# Ribosome-recycling factor from Alphaproteobacteria: which minibinder mutations help?

The target is ribosome-recycling factor from Alphaproteobacteria (the chain here may be just one domain).

Target sequence: MDYQALKAEVEQKTQQTLDVLAGEYAGLRTGRASVHLLDGVRVPVYGSDMPLNQVATVATPDNQTLSVTVWDINNAGAVEKAIRDSGLGLNPNTAGGVIRLNLPPLTEERRRELTKVAGKYAEEAKISMRNIRQDAMGKIKRAVTDKEISEDDQRKFEDDLQKVFELRASQVDAQAKQKEADIMSV
Starting binder, 69 residues: SIRKLIKNIVDATRFIRKVEGLKARAERRAAAGEDVEESAEQIEPRSEALPRLRRILRRLIRRLRRALA

Folding the sequences together gives this model.
């Protein structure tokens, strides 16, 4: 058996599981300030509609605040009006060329929903990891039965793979812990 | 109205010059190694905005020419 190929396959499949989890968490809206919240905002200037990020710089000074700095102060009114009219429920507060947006906090009900979904995603990732481990350990066991490797090789390879799965499990737990903290901080 | 077209042309021209200046400043800072990541993040949105603004300006000038004919 080519153990290095098996280990590489395990590392790729487990990394893929982590990438899926990261994508699921990125798509799980928490109400945390993100510059992308304003991606749909169009600013009418010069008889045309401009994307907000082509007339202003958007920043997130903290997890509940957006800051919009217009590139030209003469456009500040148009930008503020566009944000107010966007239907996002934001109440802009403008001083000079800087527009501040405070996001409303999540309701307790919504926090509980997001926490439950985050936990479900983490558990699904752990199930995927277990399936990958079972498949890999089965291949090693078959290779012993077929006399392709020794029992000493089996123990060595199983111990080596177990370290990979322990690392991946800790990475799932770290992502889940971070996401739950993010949910509770908004 | 012709007055609004003229105002929009003047305002768009001024804004294009401002965005060109902001882009050039960010490019000079990145080339000098100052705040490279921040400067690079500023360059892309400004580079994307300029072709759109120039198209808008061309349309406004065309409309003005038609209104004056």
């Amino acid at each position: 058996m080519d153990y290095q190929a098996l280990k590489a396959e395990v590392e790729q499949k487990t990394q893929q599981t982590l990438d899926v989890l990261a994508g699921e968490y990125a798509g799980l809206r928490t109400g945390r300030a993100s510059v992308h919240l304003l991606d749909g905002v169009r600013v009418p200037v010069y008889g045309s509609d401009m994307p907000l990020n082509q007339v202003a710089t958007v920043a997130t000074p903290d997890n509940q605040t957006l800051s919009v700095t217009v590139w030209d102060i003469n456009n500040a009114g148009a930008v503020e009006k566009a944000i107010r009219d966007s239907g996002l429920g934001l109440n802009p507060n403008t001083a000079g060329g800087v527009i501040r947006l405070n996001l409303p906090p999540l309701t307790e009900e919504r926090r509980r929903e997001l926490t439950k979904v985050a936990g479900k995603y983490a558990e699904e990732a752990k199930i995927s990891m277990r399936n990958i481990r079972q498949d890999a350990m089965g291949k090693i066991k078959r290779a012993v039965t077929d006399k392709e490797i020794s029992e000493d090789d089996q123990r060595k390879f199983e111990d080596d793979l177990q370290k990979v799965f322990e690392l991946r499990a800790s990475q799932v737990d770290a992502q889940a812990k971070q996401k739950e903290a993010d949910i509770m901080s908004v | 109205s012709i007055r609004k077209l003229i105002k929009n042309i003047v305002d768009a021209t001024r804004f294009i010059r401002k965005v060109e200046g902001l882009k050039a400043r960010a490019e000079r800072r990145a080339a000098a190694g100052e705040d490279v990541e921040e400067s690079a993040e500023q360059i892309e949105p400004r580079s994307e905005a300029l072709p759109r603004l120039r198209r808008i300006l061309r349309r406004l000038i065309r409309r003005l020419r038609r209104a004056l004919a």

Every structure and every verdict on binding below comes from computation, not from an experiment.

## Trial 1: A12K, V19M, R52M

My guess is that A12K, V19M and R52M together weaken binding badly. In the starting design, Ala12 and Val19 sit on the binder's first helix, against the target's Tyr46 and Trp71 respectively. Arg52, on the second helix, lies over the target's Met50 and Pro51 and hydrogen-bonds to its Gln54. With the mutations in, the model finds no placement it trusts, so the new contacts can't be read. A likely contributor is Lys12, which puts a long, charged chain where a small alanine met an aromatic ring. The starting design remains the current lead.

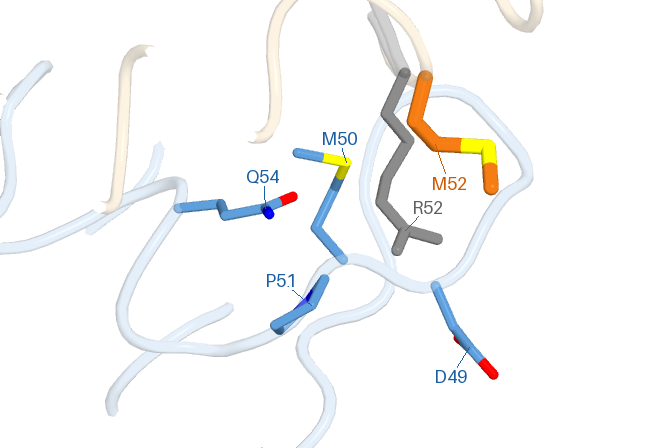
Close-up of R52M, with the old side chain in gray, the new one in orange and the target's Asp49, Met50, Pro51 and Gln54 in blue. The close-ups each come from a single predicted structure, whose polar contacts are dashed; the text counts only contacts that most of the models share.

## Trial 2: N8R, E20R, P45S

Predicted binding by the N8R, E20R, P45S variant resembles that of the current lead. On helix 1, Arg8 still rests against the target's Tyr46, as Asn8 did, and position 20 has no lasting target contact with either residue. At the start of helix 2, Pro45 sits against the target's Trp71, while Ser45 only grazes Trp71, Asn53 and Gln54. Serine is small and polar, so it probably offers the tryptophan less, but any cost is too small to show in the overall prediction. The lead doesn't change.

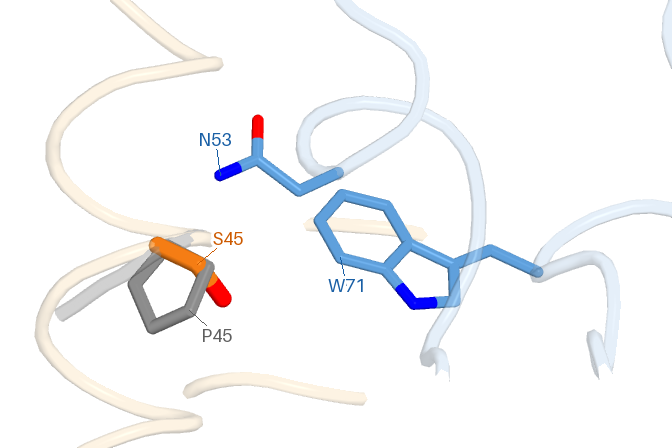
Close-up of P45S, with the target's Asn53 and Trp71.

## Trial 3: I16Q, E41T, R46T

The I16Q, E41T, R46T variant is set against the current lead, and its predicted binding is found to be superior. Positions 16 and 41 make no steady target contact before or after. On helix 2, Thr46 keeps the place against the target's Trp71 that Arg46 held. The gains appear at residues nobody mutated: the binder's Phe15 now also reaches the target's Met50, and its Gln42 hydrogen-bonds to the target's Thr57. Perhaps swapping a long charged chain for a compact threonine lets the helices settle closer, but the three mutations can't be separated. This variant becomes the current lead.

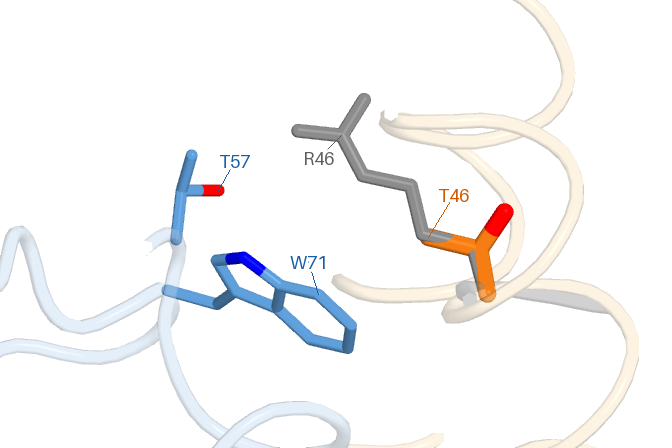
Close-up of R46T, with the target's Thr57 and Trp71.

## Trial 4: V19A, P45T, E48I

If V19A, P45T and E48I are applied to the binder, predicted binding goes down. Ala19 and Thr45 both still touch the target's Trp71, as Val19 and Pro45 did, and position 48 on helix 2 makes only slight contact with the target's Gln54 either way. Elsewhere, the binder's Ala49 picks up Trp71, while Phe15 loses Met50. One plausible reason for the drop is that alanine gives the tryptophan less greasy surface than valine does. The variant is dropped, and the Trial 3 design still leads.

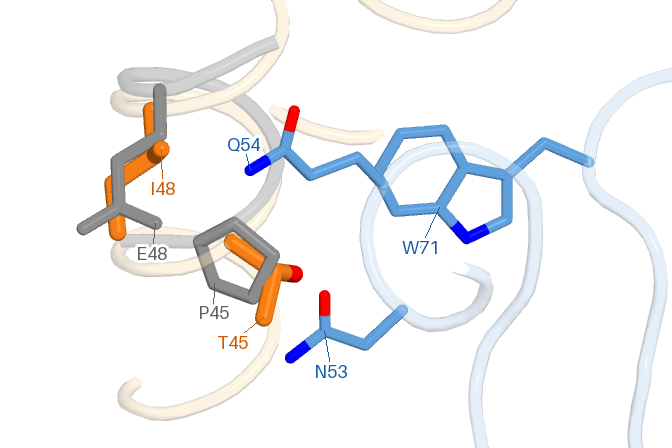
Close-up of P45T and E48I, with the target's Asn53, Gln54 and Trp71.

## Trial 5: A12Y, R14Y, K18V

My guess is that A12Y, R14Y and K18V together weaken binding severely. All three positions are on helix 1. In the lead, Ala12 nestles against the target's Tyr46, Arg14 forms a salt bridge with the target's Asp72, and Lys18 lightly touches Trp71. The model can't place the triple mutant reliably, so there are no new contacts to compare. Tyrosine has no positive charge to pair with Asp72, which may be part of the problem. The lead stays put.

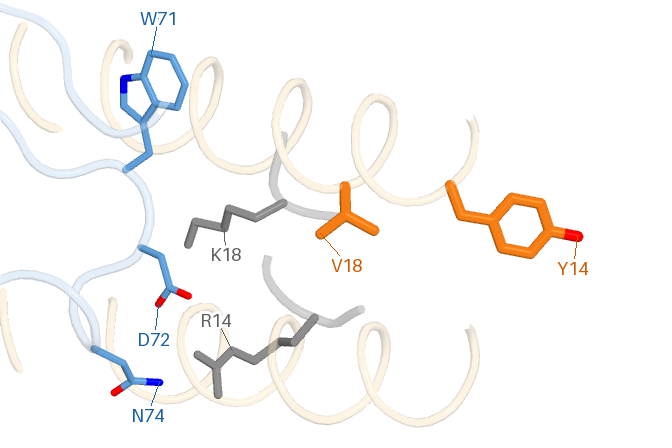
Close-up of R14Y and K18V, with the target's Trp71, Asp72 and Asn74.

## Trial 6: F15L, E48L, R52L

Predicted binding by the F15L, E48L, R52L variant trails far behind that of the current lead. Phe15, on helix 1, touches five target residues: Tyr46, Met50, Val55, Trp71 and Asp72. Leu15 keeps only Tyr46 and Trp71. Leu48 makes the same faint contact with Gln54 as Glu48. Leu52 holds on to Met50 but loses Pro51 and Gln54, plausibly because its greasy side chain can't hydrogen-bond as arginine's does. The binder's Pro45 also loses Trp71 and its Leu53 loses Tyr46; a new hydrogen bond from Arg59 to the target's Ser48 doesn't make up for it. The lead is kept.

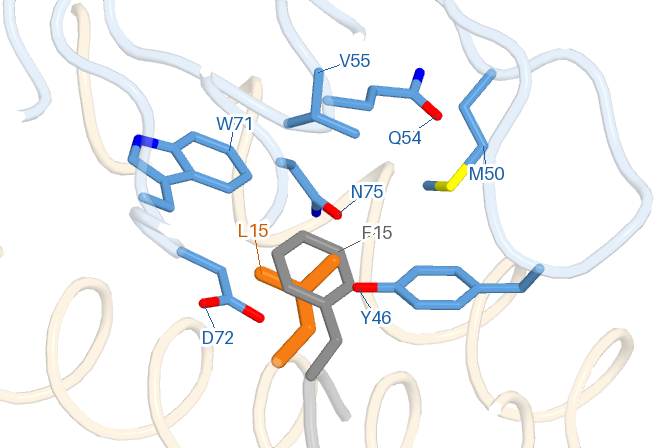
Close-up of F15L, with the target's Tyr46, Met50, Gln54, Val55, Trp71, Asp72 and Asn75.

## Trial 7: K18D, P45K, L60Q

The K18D, P45K, L60Q variant is set against the current lead, and its predicted binding is found to be nearly indistinguishable. Asp18 trades Lys18's light touch on the target's Trp71 for a spot near Asp72, where two negative charges should repel. On helix 2, Lys45 stays on Trp71 and adds Asn53, while Gln60 brushes Tyr46 as Leu60 did, plus Gly47. Phe15 loses Met50. Possibly the extra reach of Lys45 offsets the poor charge match at position 18, though nothing here tests that separately. The lead is unchanged.

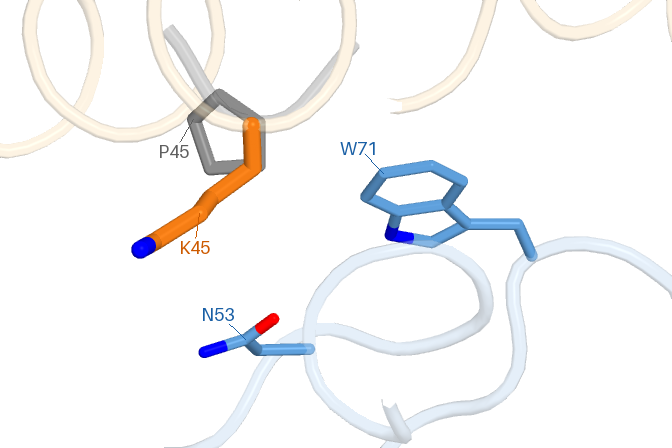
Close-up of P45K, with the target's Asn53 and Trp71.

## Trial 8: F15I, A49F, I56M

If F15I, A49F and I56M are applied to the binder, predicted binding goes down sharply. Phe15 gives up its five-residue contact patch for a smaller, non-aromatic side chain. On helix 2, Ala49 sits against the target's Gln54, and Ile56 covers Ser48 and Met50. None of the replacements can be followed, because the complex no longer has a dependable predicted structure. Phenylalanine is far bulkier than alanine, so crowding at position 49 is a reasonable suspect, alongside the loss of Phe15. The lead carries on.

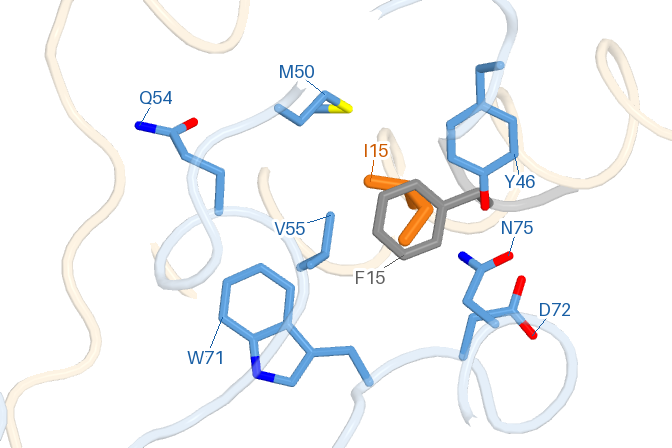
Close-up of F15I, with the target's Tyr46, Met50, Gln54, Val55, Trp71, Asp72 and Asn75.

## Trial 9: F15N, T46Y, R52T

My guess is that F15N, T46Y and R52T together weaken binding by a wide margin. Asn15 hydrogen-bonds to the target's Tyr46 and stays against it, but Met50, Val55, Trp71 and Asp72 are all lost. Tyr46 of the binder remains on the target's Trp71, as Thr46 was. Thr52 still reaches Met50 and Gln54, without Pro51 or the hydrogen bond. Ala49 gains Trp71, while Gln42 loses its hydrogen bond to Thr57 and Ile56 loses Ser48. A small polar asparagine probably can't replace phenylalanine's broad nonpolar face. The lead stands.

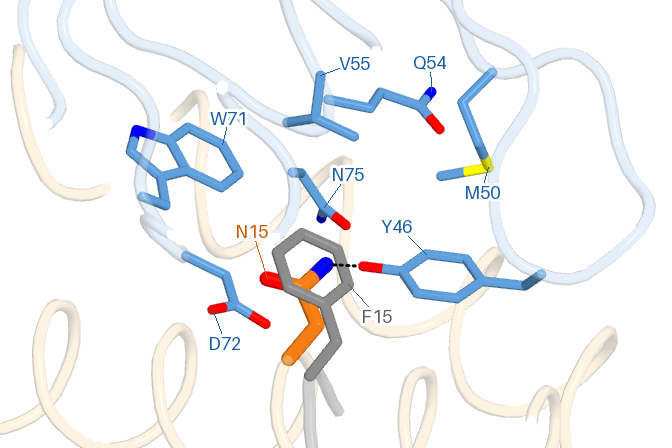
Close-up of F15N, with the target's Tyr46, Met50, Gln54, Val55, Trp71, Asp72 and Asn75.

## Trial 10: P45H, E48Q, P51A

Predicted binding by the P45H, E48Q, P51A variant surpasses that of the current lead. His45 keeps Pro45's contact with the target's Trp71 and adds Asn53, both touching it and hydrogen-bonding to it. Gln48 makes firm contact with Gln54, which Glu48 only skimmed. Position 51 has no steady target contact before or after, and the unmutated Ala49 now reaches Trp71 too. Histidine is both aromatic and polar, which plausibly suits a tryptophan beside an asparagine. The trial doesn't say how much each mutation contributes. This is the new current lead.

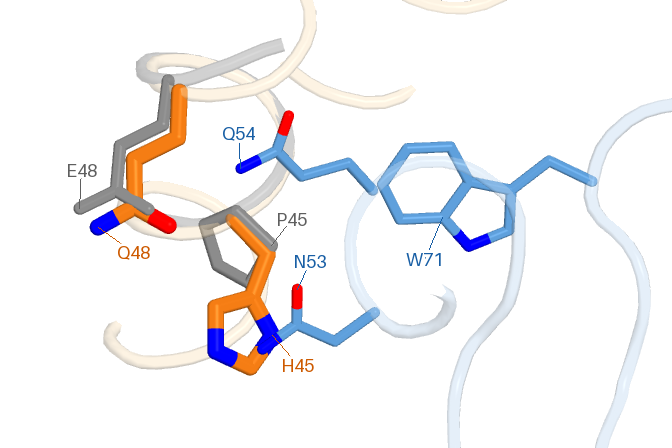
Close-up of P45H and E48Q, with the target's Asn53, Gln54 and Trp71.

## Trial 11: F15R, T46V, L53F

The F15R, T46V, L53F variant is set against the current lead, and its predicted binding is found to be far inferior. In the lead, Phe15 holds its five target residues, Thr46 touches Trp71, and Leu53, on helix 2, sits against Tyr46 and Met50. The mutant gives no trustworthy placement, so the fate of those contacts is unknown. Arg15 puts a charge where a nonpolar ring had been in touch with mostly greasy and aromatic residues, a likely source of trouble. The Trial 10 design remains the lead.

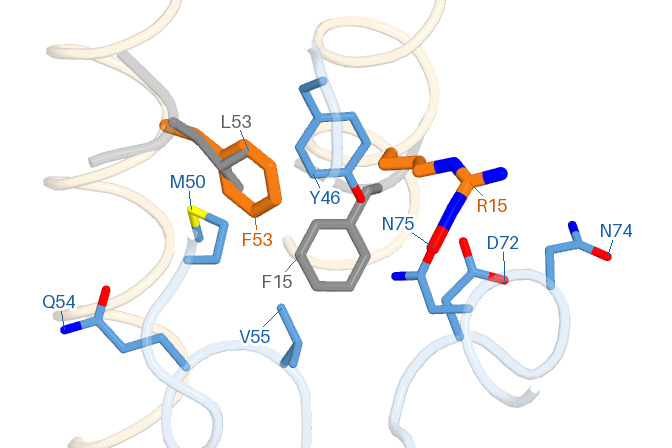
Close-up of F15R and L53F, with the target's Tyr46, Met50, Gln54, Val55, Asp72, Asn74 and Asn75.

## Trial 12: F15Y, L53D, I56L

If F15Y, L53D and I56L are applied to the binder, predicted binding falls a long way. F15Y keeps the ring and adds a hydroxyl, and I56L swaps one greasy side chain for another of the same size. L53D is the drastic one: it puts a negative charge where leucine meets the target's Tyr46 and Met50, which probably hurts. The model has no clear view of the mutant interface, so it can't show whether the two milder changes would be tolerated alone. The lead is retained.

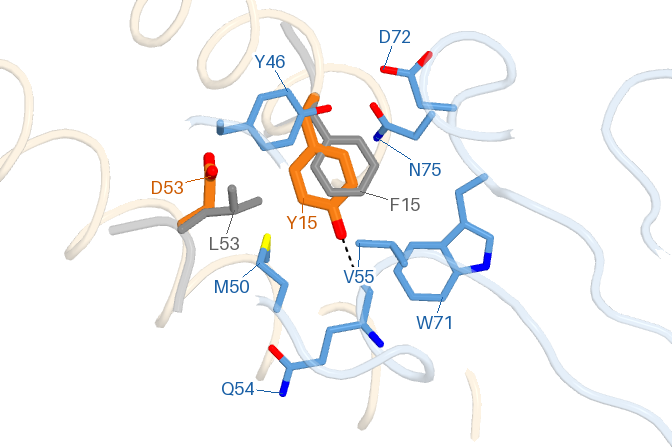
Close-up of F15Y and L53D, with the target's Tyr46, Met50, Gln54, Val55, Trp71, Asp72 and Asn75.

## Trial 13: A12P, L22N, R52H

My guess is that A12P, L22N and R52H together weaken binding drastically. Here the binder moves to a different predicted position on the target. Ala12 had touched Tyr46, Leu22 had covered Trp71, and Arg52 had held Met50, Pro51 and Gln54; their replacements make no steady contact at all. Asn8, Lys18 and Ala49 also lose Tyr46, Asp72 and Trp71 respectively. Proline fits poorly inside a helix, so A12P may well disturb helix 1, though the other two mutations could also drive the shift. The lead holds.

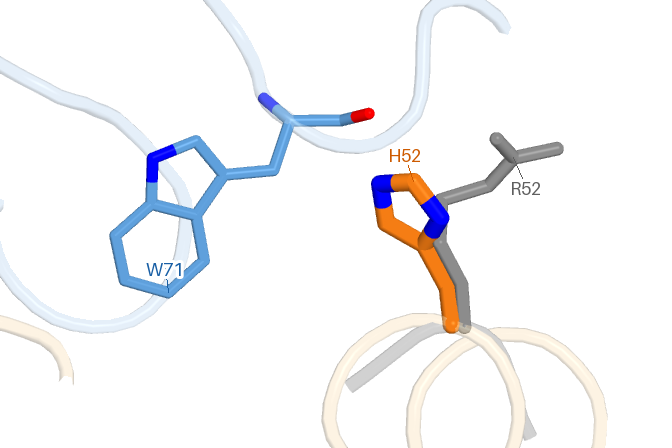
Close-up of R52H, with the target's Trp71.

## Trial 14: F15H, H45Q, A49N

Predicted binding by the F15H, H45Q, A49N variant falls far short of the current lead's. His15 keeps Tyr46, Met50 and Val55 and gains hydrogen bonds to Tyr46 and to the backbone of Gln54, but loses Trp71 and Asp72. Gln45 loses both Asn53 and Trp71. Asn49 hydrogen-bonds to Gln54's backbone but gives up Trp71, which Thr46 also loses. Gln42 drops its hydrogen bond to Thr57, Lys18 moves from Asp72 to Trp71, and Arg14 regains a salt bridge with Asp72. The added polar contacts seemingly don't pay for the lost cover on Trp71. The lead stays.

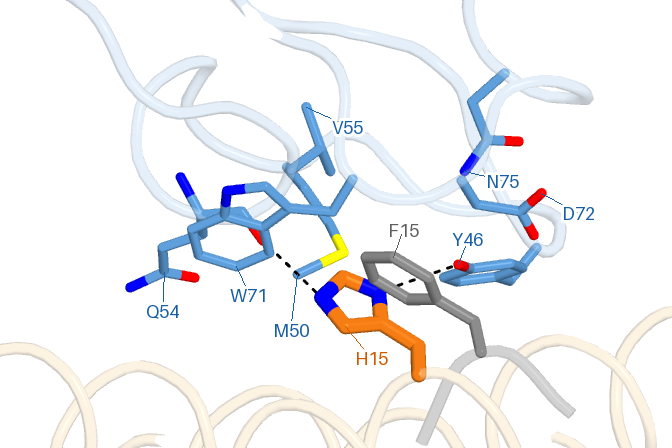
Close-up of F15H, with the target's Tyr46, Met50, Gln54, Val55, Trp71, Asp72 and Asn75.

## Trial 15: D11S, V19Y, L53T

The D11S, V19Y, L53T variant is set against the current lead, and its predicted binding is found to be much inferior. Asp11 and Leu53 both touch the target's Tyr46, with Leu53 also on Met50, and Val19 sits against Trp71. After mutation, the prediction is too uncertain to say what the new side chains do. Threonine is smaller and more polar than leucine, so L53T probably gives up some nonpolar contact. The lead is untouched.

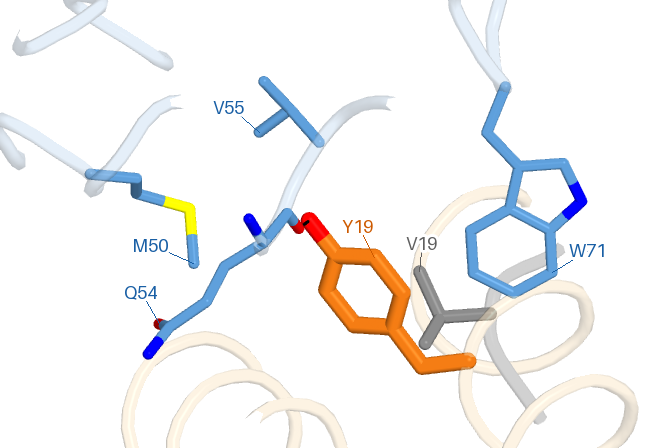
Close-up of V19Y, with the target's Met50, Gln54, Val55 and Trp71.

## Trial 16: L22I, Q48Y, R63Y

If L22I, Q48Y and R63Y are applied to the binder, predicted binding drops steeply. Leu22 lies on the target's Trp71 and Gln48 on Gln54, while Arg63 has no steady target contact. The model loses confidence in the whole arrangement. L22I is a gentle change on paper, with the same size and greasiness, so bulky Tyr48 looks a likelier culprit, but the contacts don't settle it. The lead is still the Trial 10 design.

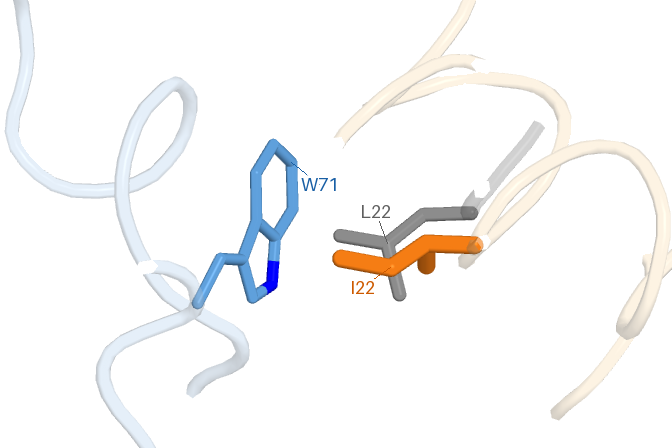
Close-up of L22I, with the target's Trp71.

## Trial 17: V19W, L22Q, A49S

My guess is that V19W, L22Q and A49S together weaken binding heavily. In the lead, all three positions touch the target's Trp71, and Ala49 also touches Gln54. No reliable mutant structure emerges, so their new contacts remain unknown. Gln22 is polar where a greasy leucine had covered the tryptophan, which may account for part of the loss. The lead is not replaced.

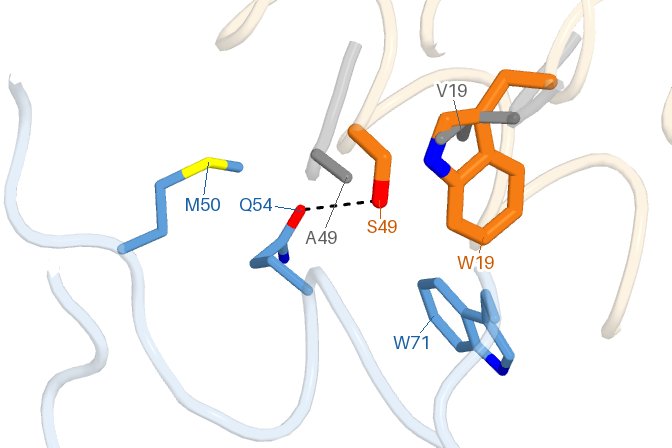
Close-up of V19W and A49S, with the target's Met50, Gln54 and Trp71.

## The resulting design

The best design is the one from Trial 10, carrying I16Q, E41T, R46T, P45H, E48Q and P51A. It is predicted to bind far better than the starting binder.

Final binder sequence: SIRKLIKNIVDATRFQRKVEGLKARAERRAAAGEDVEESATQIEHTSQALARLRRILRRLIRRLRRALA

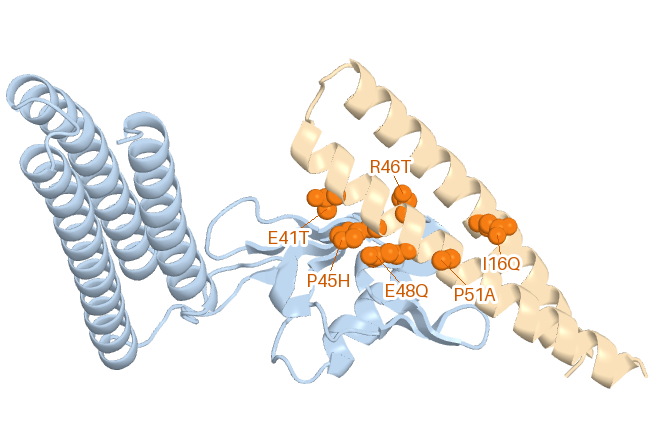
The whole final complex, with the target in pale blue, the binder in pale orange and the side chains that differ from the start as orange spheres.

## What this target wants from a binder

The predictions favor a greasy, well-fitted core around the target's Tyr46, Met50 and Trp71. Phe15 is its center: Leu, Ile, Asn, Arg, Tyr and His all appear there in variants predicted to be far worse, though always with other mutations. Keep Val19 and Leu22 against Trp71, and Leu53 and Ile56 around Met50. No replacement tried at these four positions appears in an improved variant, but none was tested alone.

Keep Ala12 and Ala49 small. Larger side chains at either position, and proline at 12, come only with large predicted losses. Arg52 also looks worth keeping for Met50, Pro51 and Gln54, even with the target's like-charged Arg42 nearby; Met, Leu, Thr and His all sit in much weaker variants.

The rim is where polar chemistry seems to help. His45 reaches both Asn53 and Trp71, and Gln48 meets Gln54; they arrived together, so their credit is shared. Ser or Lys at 45 came out about even with Pro, while greasy or bulky residues at 48 appear only in weaker variants. Thr46 suits the edge of Trp71, and Gln42 can hydrogen-bond to Thr57.

Near Asp72, a positive charge makes sense at positions 14 and 18, but K18D cost little in its trial, so treat that as a mild preference. Above all, avoid charged or strongly polar side chains in the core, and proline within helix 1.